The binder, a nanobody, covers a mixed surface of helix, strand and loop on a thioredoxin-dependent peroxiredoxin, with charged, polar and hydrophobic residues side by side.

Target: MTLVEGQKAPDFSLVNDKGEQVQLADFRGKYVILYFYPKDMTPGCTTEACDFRDKHDDFSQLNAVVLGVSPDDAQKHTKFIDKHGLPFSLLVDEDHAVAEAYGVWVLKKMYGREYMGIERSTFLIDTEGKLVKVWRKVRVKNHIEEVYAFLAKQEEQ

Starting nanobody: QVQLVESGGGLVQAGGSLRLSCAASRRISSNYDIAWFRQAPGKEREFVAKITLRRGVPTYGDSVKGRFTISRDNAEYLVYLQMDSLKPEDTAVYYCAAGPFQKPLNRPEFYEYWGQGTQVTVSS

Folding the sequences together gives this model.
């Protein structure tokens, strides 16, 4: 299923880095910046997480929270958070069911080999749980600035 | 350690109004939200309203939307709940709570500080 802006974001219930069960519906009243990335501690994923960290206070001023999602378990998420001082939660999607619901569990091809993996993506979800912007096949450079600029424009309407 | 104290509860006729106050014993970080929860006998705590301390953004539970107004004093440690058009089903103990902005809004387990509660009774 291909998600489009204006649709209700698919619900989920996932365990976070602290072992707490978290549902998307629990964040009603706040914007949610839900981003998917392939794997903790890898260079691109580290840069992306640190860019979100560096903009965290700015997002908070716009009434937005950041949630990261990958197939890594809670222990790996905790190590990643601790190593880089990440001020937001990372969610455990070990069976990639949520990535599938968001359409970001895709066939990848590298060096002639095919495998399933996470397509780097970001979903901006409004205070009522509706998708307002979707970024697919994200390239990390300037991405967080682009997300912030979009959200800032949304808040001025 | 922050202590939260509710005041303003009491007995009121249906259709009436009350104003609850939540005072903090010391300044709370702007990275926290202040919320009101309520609990009627035999029921679980229900989310009533929340206000962000950083930007003053209110959120309301469906059962009180349009009737209750949450607000804050610019002093950042006083939060009010104006309750209008009260109904007997609003009868409950009302709790003030504070929790980190990054946590879910409607789940009481994510709030770090709680007041002792103030009784609101709405008679028919």
């Amino acid at each position: 299923m291909t998600l489009v802006e204006g649709q209700k974001a698919p619900d989920f219930s996932l365990v976070n880095d602290k072992g707490e069960q978290v549902q998307l519906a629990d964040f009603r009243g706040k914007y949610v910046i839900l981003y998917f990335y392939p794997k903790d501690m890898t260079p691109g994923c580290t840069t992306e997480a640190c860019d979100f960290r560096d903009k965290h206070d700015d997002f908070s001023q716009l009434n937005a929270v950041v949630l990261g999602v990958s197939p890594d378990d809670a222990q790996k998420h905790t190590k990643f958070i601790d190593k880089h001082g990440l001020p937001f939660s990372l969610l455990v999607d070990e069976d990639h069911a949520v990535a599938e619901a968001y359409g970001v569990w895709v066939l990848k091809k590298m060096y002639g080999r095919e495998y399933m993996g996470i397509e780097r993506s970001t979903f901006l979800i409004d205070t009522e749980g509706k998708l307002v912007k979707v970024w697919r096949k994200v390239r990390v450079k300037n991405h967080i600035e682009e997300v912030y600029a979009f959200l800032a424009k949304q808040e001025e309407q | 350690q922050v202590q939260l104290v509710e005041s303003g509860g009491g007995l009121v006729q249906a259709g009436g109004s009350l104003r609850l106050s939540c005072a903090a014993s010391r300044r709370i970080s702007s990275n926290y939200d202040i919320a009101w929860f309520r609990q009627a006998p035999g029921k679980e705590r229900e989310f009533v309203a929340k206000i962000t301390l950083r930007r003053g953004v209110p959120t309301y539970g469906d059962s009180v939307k349009g009737r209750f107004t949450i607000s804050r004093d610019n002093a950042e440690y006083l939060v009010y709940l104006q309750m209008d058009s009260l109904k007997p089903e609003d009868t409950a103990v009302y709790y003030c709570a504070a929790g980190p902005f990054q946590k879910p809004l409607n789940r009481p387990e994510f709030y770090e500080y709680w007041g002792q509660g103030t009784q609101v009774t709405v008679s028919s």

All structures and changes in binding described here come from calculation, not experiment. Numbering is sequential along each chain, without an antibody scheme. Each step makes substitutions in the template, the best nanobody so far, and is compared with it.

## Step 1: positions 52 and 103

What follows from changing threonine 52 to serine and lysine 103 to tyrosine?

Prediction: Binding is reduced, and the variant cannot be placed reliably. Thr52 in CDR2 only grazes target Asn63, while Lys103 in CDR3 forms a salt bridge with target Glu20. Losing that charge may matter, but neither substitution is tested alone.

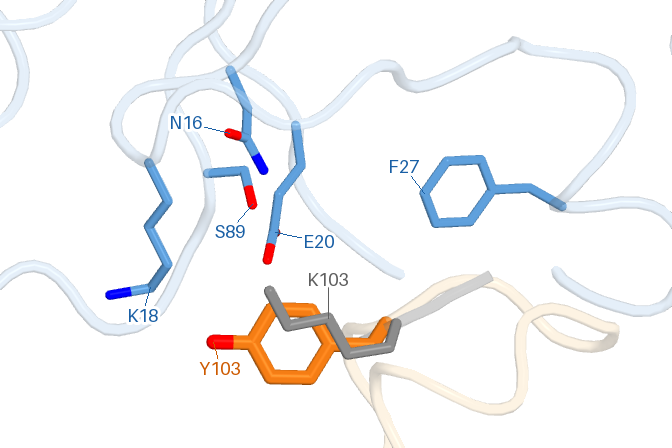
Lysine 103 to tyrosine, with the old side chain gray, the new one orange and target residues, including Lys18 and Glu20, blue. These views use one predicted model apiece and draw its polar contacts as dashes; the text goes by what most predictions agree on, which may be fewer bonds.

## Step 2: positions 33, 59 and 110

How do aspartate 33 to serine, threonine 59 to tryptophan and phenylalanine 110 to asparagine fare together?

Prediction: Affinity falls sharply, with no dependable pose. Serine cannot reproduce the salt bridge from Asp33 in CDR1 to target Lys30. Tryptophan adds bulk beside target Arg28 and Gly29, and asparagine removes a ring resting on target Glu20. Any of these could contribute.

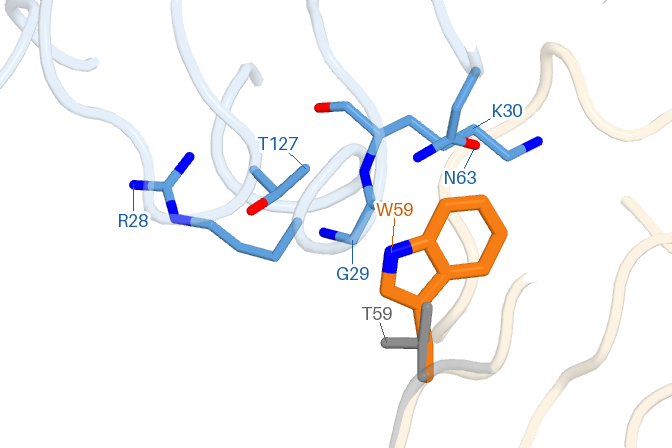
Threonine 59 to tryptophan, laid onto the template's pose, near target Arg28, Gly29 and Lys30.

## Step 3: positions 33, 57 and 105

What about aspartate 33 to tyrosine, valine 57 to alanine and leucine 105 to tryptophan?

Prediction: The combination is strongly disfavored by the calculation, and its placement is uncertain. The charge facing target Lys30 is again removed, while Val57 has only a faint contact with target Asn63 to lose. Leu105 lies against target Gly29 and Lys30, where tryptophan may be too large.

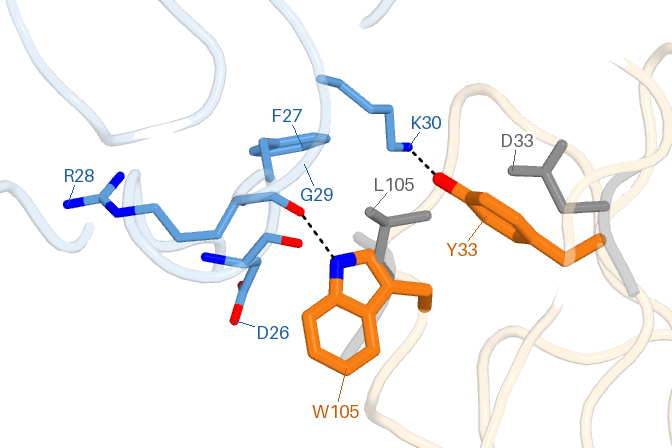
Leucine 105 to tryptophan and aspartate 33 to tyrosine, with target Asp26 through Lys30.

## Step 4: position 59

What does threonine 59 to isoleucine do?

Prediction: The modelled interface deteriorates, leaving no trustworthy pose. Thr59 merely brushes target Arg28 and Gly29, so its contacts explain little. A small polar side chain may suit this edge better.

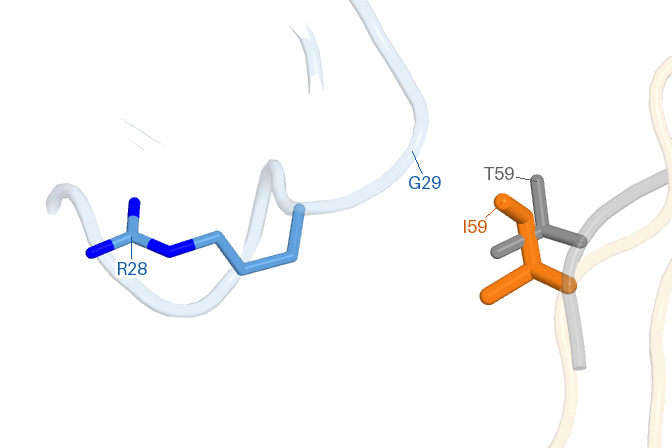
Threonine 59 to isoleucine beside target Arg28 and Gly29.

## Step 5: position 105

How does leucine 105 to phenylalanine fare?

Prediction: Binding is reduced, and the pose becomes uncertain. Leu105 makes a backbone-to-backbone hydrogen bond with target Asp26 and nestles against Gly29 and Lys30. A rigid ring may fit poorly while the backbones stay this close.

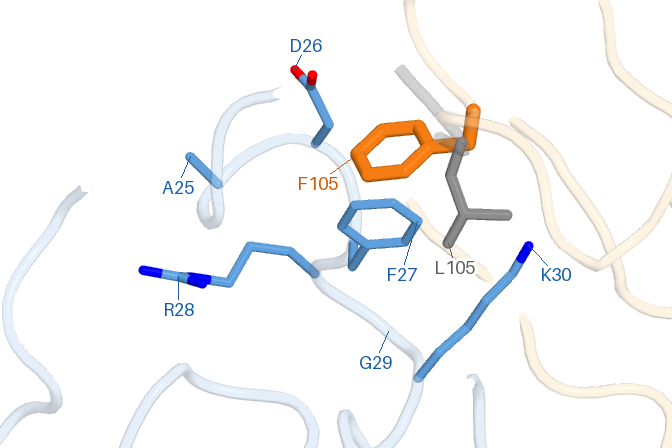
Leucine 105 to phenylalanine, with target Ala25 through Lys30.

## Step 6: position 106

What comes of asparagine 106 to leucine?

Prediction: Affinity rises greatly, and this variant becomes the template. Asn106 hardly reaches target Ala25 and Asp26, whereas leucine settles against Asp26 and Arg28. Charged residues have hydrocarbon stems, which leucine plausibly covers. Binder Val57 also gains packing against target Asn63.

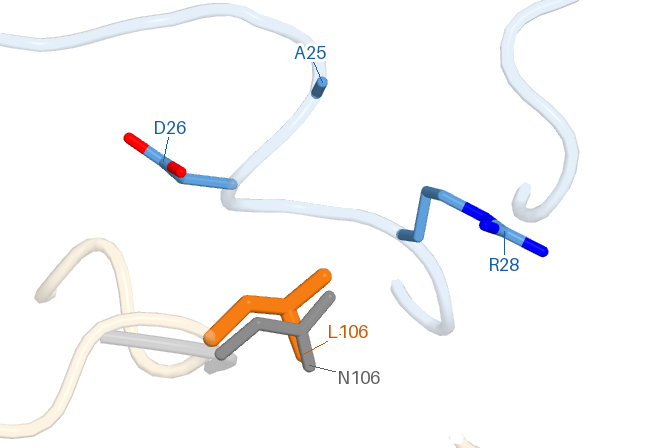
Asparagine 106 to leucine near target Ala25, Asp26 and Arg28.

## Step 7: positions 57, 101 and 107

What happens with valine 57 to aspartate, phenylalanine 101 to serine and arginine 107 to asparagine?

Prediction: Binding is improved, and all three are carried forward. Asp57 still meets target Asn63. Ser101 keeps the backbone hydrogen bond to target Lys30 but gives up the ring's broad packing. Asn107 stays against target Asp26, without arginine's salt bridge there or its hydrogen bond to target Gln21.

Meanwhile, Leu105 and Leu106 gain backbone hydrogen bonds with target Asp26. Smaller side chains may let CDR3 seat better, though no single substitution can be credited.

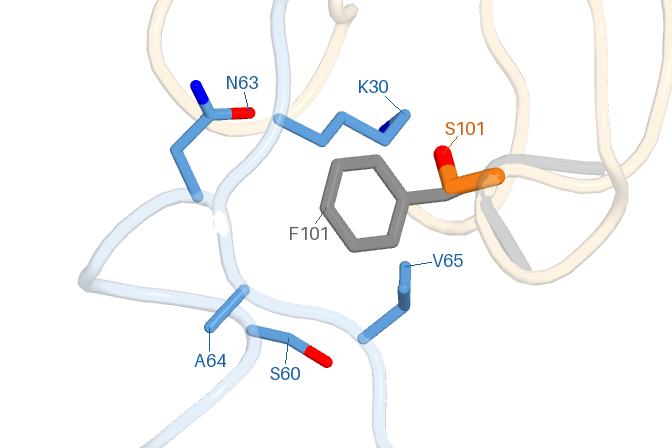
Phenylalanine 101 to serine, with target Lys30, Ser60, Asn63, Ala64 and Val65.

## Step 8: positions 57, 102 and 106

How do aspartate 57 to threonine, glutamine 102 to valine and leucine 106 to asparagine fare?

Prediction: Together they are very damaging, and no reliable pose emerges. Asp57 lies against target Asn63, and valine cannot make Gln102's side-chain hydrogen bond to target His56. Reversing step 6 probably costs packing on target Asp26 and Arg28, but the effects cannot be separated.

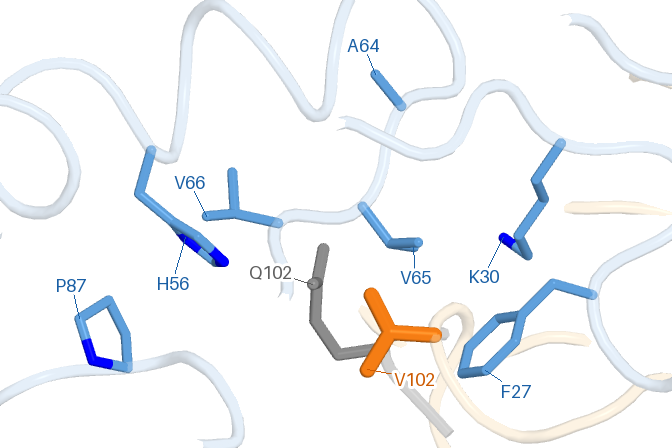
Glutamine 102 to valine, laid onto the template's pose, near target Phe27, His56 and Val65.

## Step 9: positions 34 and 100

What results from isoleucine 34 to methionine and proline 100 to serine?

Prediction: The modelled interface improves, and both join the template. Neither position touches the target steadily, before or after, so the effect is presumably indirect, perhaps through loop shape. Gln102 gains a hydrogen bond to target Ser60, while binder Arg54, Arg55 and Asp57 lose packing on target Ser60, Leu62 and Asn63, respectively.

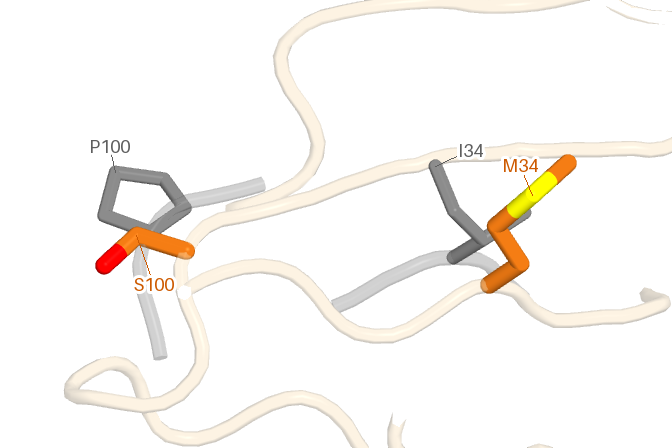
Isoleucine 34 to methionine and proline 100 to serine, with no target residue near enough to draw.

## Step 10: position 104

What is the effect of proline 104 to asparagine?

Prediction: Affinity falls steeply, and the binder's placement is unresolved. Pro104 rests on target Asp26 and Phe27. Its ring likely provides both nonpolar contact and stiffness just before the residues that pair with the target backbone.

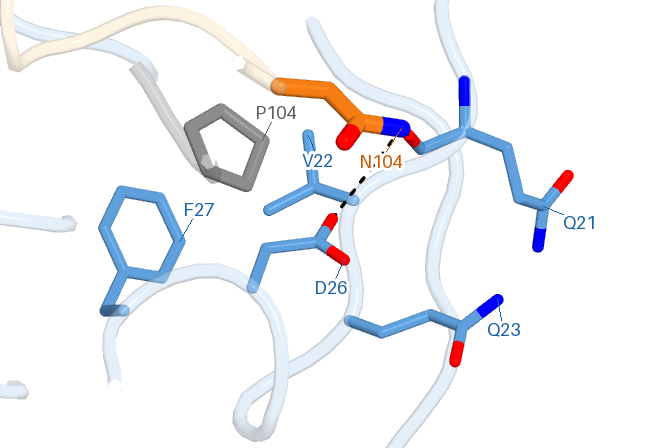
Proline 104 to asparagine beside target Asp26 and Phe27.

## Step 11: position 55

How does arginine 55 to tyrosine fare?

Prediction: Binding is greatly reduced. In this template, Arg55 in CDR2 forms a salt bridge with target Glu155. Tyrosine instead leans on target Gln61 and hydrogen-bonds to its backbone, which apparently cannot replace the charge pair.

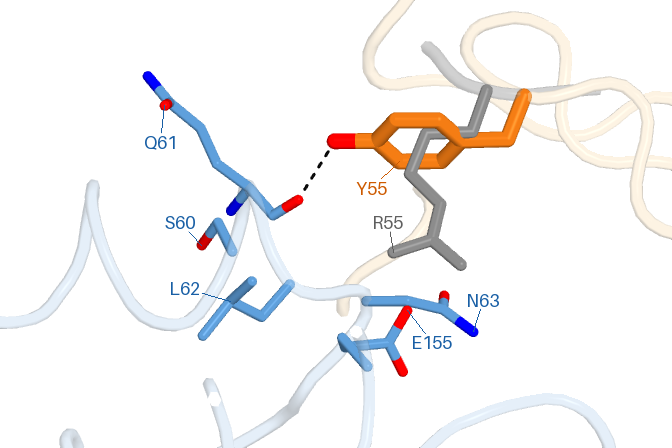
Arginine 55 to tyrosine, with target Gln61 and Glu155.

## Step 12: position 52

What follows from threonine 52 to leucine?

Prediction: Binding is essentially unchanged, so the template stays. Leucine presses against target Asn63, which threonine only skims. Binder Lys50 and Gln102 gain hydrogen bonds to the target's Arg28 backbone and His56, respectively, but Ser101 loses its bond to target Lys30. These shifts may cancel.

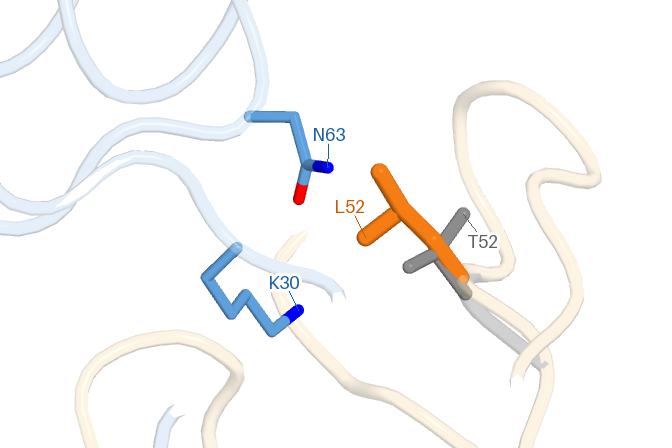
Threonine 52 to leucine near target Lys30 and Asn63.

## Step 13: position 33

What does aspartate 33 to glutamate do?

Prediction: It is tolerated, with little change, and is not carried forward. The longer acid keeps the salt bridge to target Lys30, and Lys50 gains a hydrogen bond to the target's Arg28 backbone. Charge seems to matter more here than length.

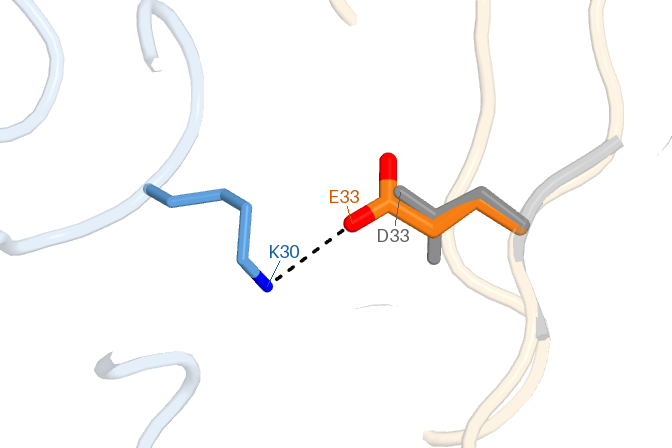
Aspartate 33 to glutamate with target Lys30.

## Step 14: positions 105 and 107

What about leucine 105 to valine and asparagine 107 to threonine?

Prediction: The pair is heavily disfavored by the calculation, with no convincing pose. Both original residues contact target Asp26, Leu105 through its backbone. Valine and threonine branch close to the main chain, and either could disturb that pairing.

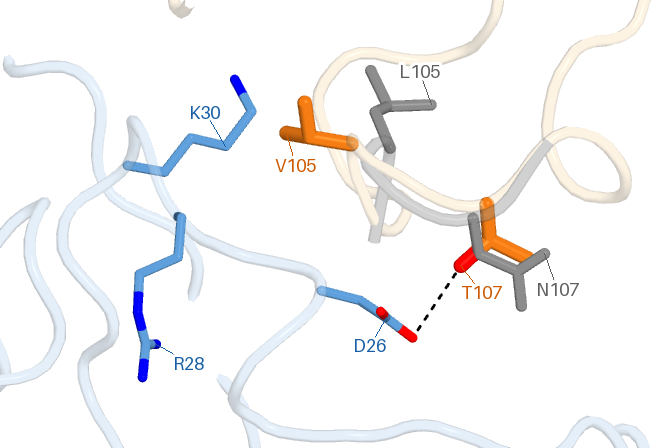
Leucine 105 to valine and asparagine 107 to threonine near target Asp26, Arg28 and Lys30.

## Step 15: positions 57, 106 and 110

How do aspartate 57 to asparagine, leucine 106 to phenylalanine and phenylalanine 110 to tyrosine fare?

Prediction: The modelled interface deteriorates badly, and the pose is uncertain. Asp57 now scarcely meets target Asn63. A ring may not fit where Leu106 covers target Asp26 and Arg28, and tyrosine adds a hydroxyl to the ring lying on target Glu20. The cause is not isolated.

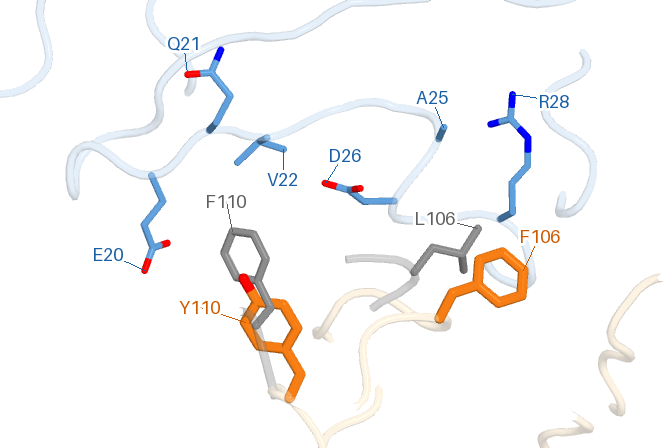
Leucine 106 to phenylalanine and phenylalanine 110 to tyrosine, with target Glu20, Asp26 and Arg28.

## What this target wants

The best design combines the substitutions of steps 6, 7 and 9. Its interface is modelled with confidence, and its predicted binding is much improved over the start.

Final nanobody: QVQLVESGGGLVQAGGSLRLSCAASRRISSNYDMAWFRQAPGKEREFVAKITLRRGDPTYGDSVKGRFTISRDNAEYLVYLQMDSLKPEDTAVYYCAAGSSQKPLLNPEFYEYWGQGTQVTVSS

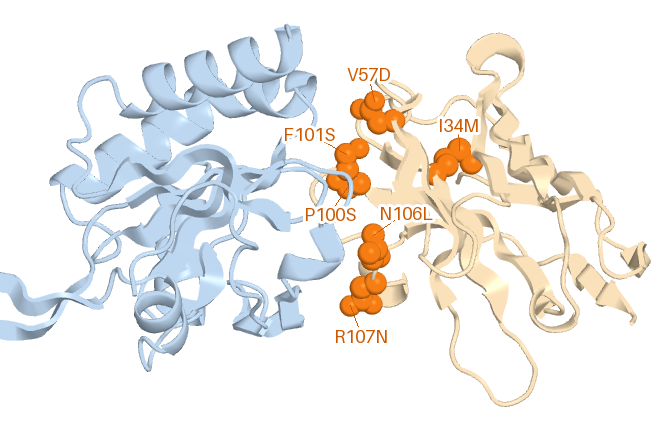
The final complex, with the target pale blue, the binder pale orange and side chains that differ from the start as orange spheres.

The predictions favor a CDR3 fitted around target Asp26. Binder Pro104 supplies a compact ring against target Asp26 and Phe27, and leucines at 105 and 106 pair backbones with Asp26, with Leu106 also covering target Arg28. Around this core, the best design has small polar residues at 101 and 107, Gln102 against target His56 and Ser60, and Phe110 on target Glu20, although none of these is tested alone.

The calculation also favors an acid at binder position 33 for target Lys30, and arginine at 55 for target Glu155. It argues against removing those charges, replacing Pro104, or putting larger hydrophobic residues at 59 or aromatic rings at 105, and possibly at 106. More contact is not always better, as the design improves in a step that gives up Phe101's extensive packing.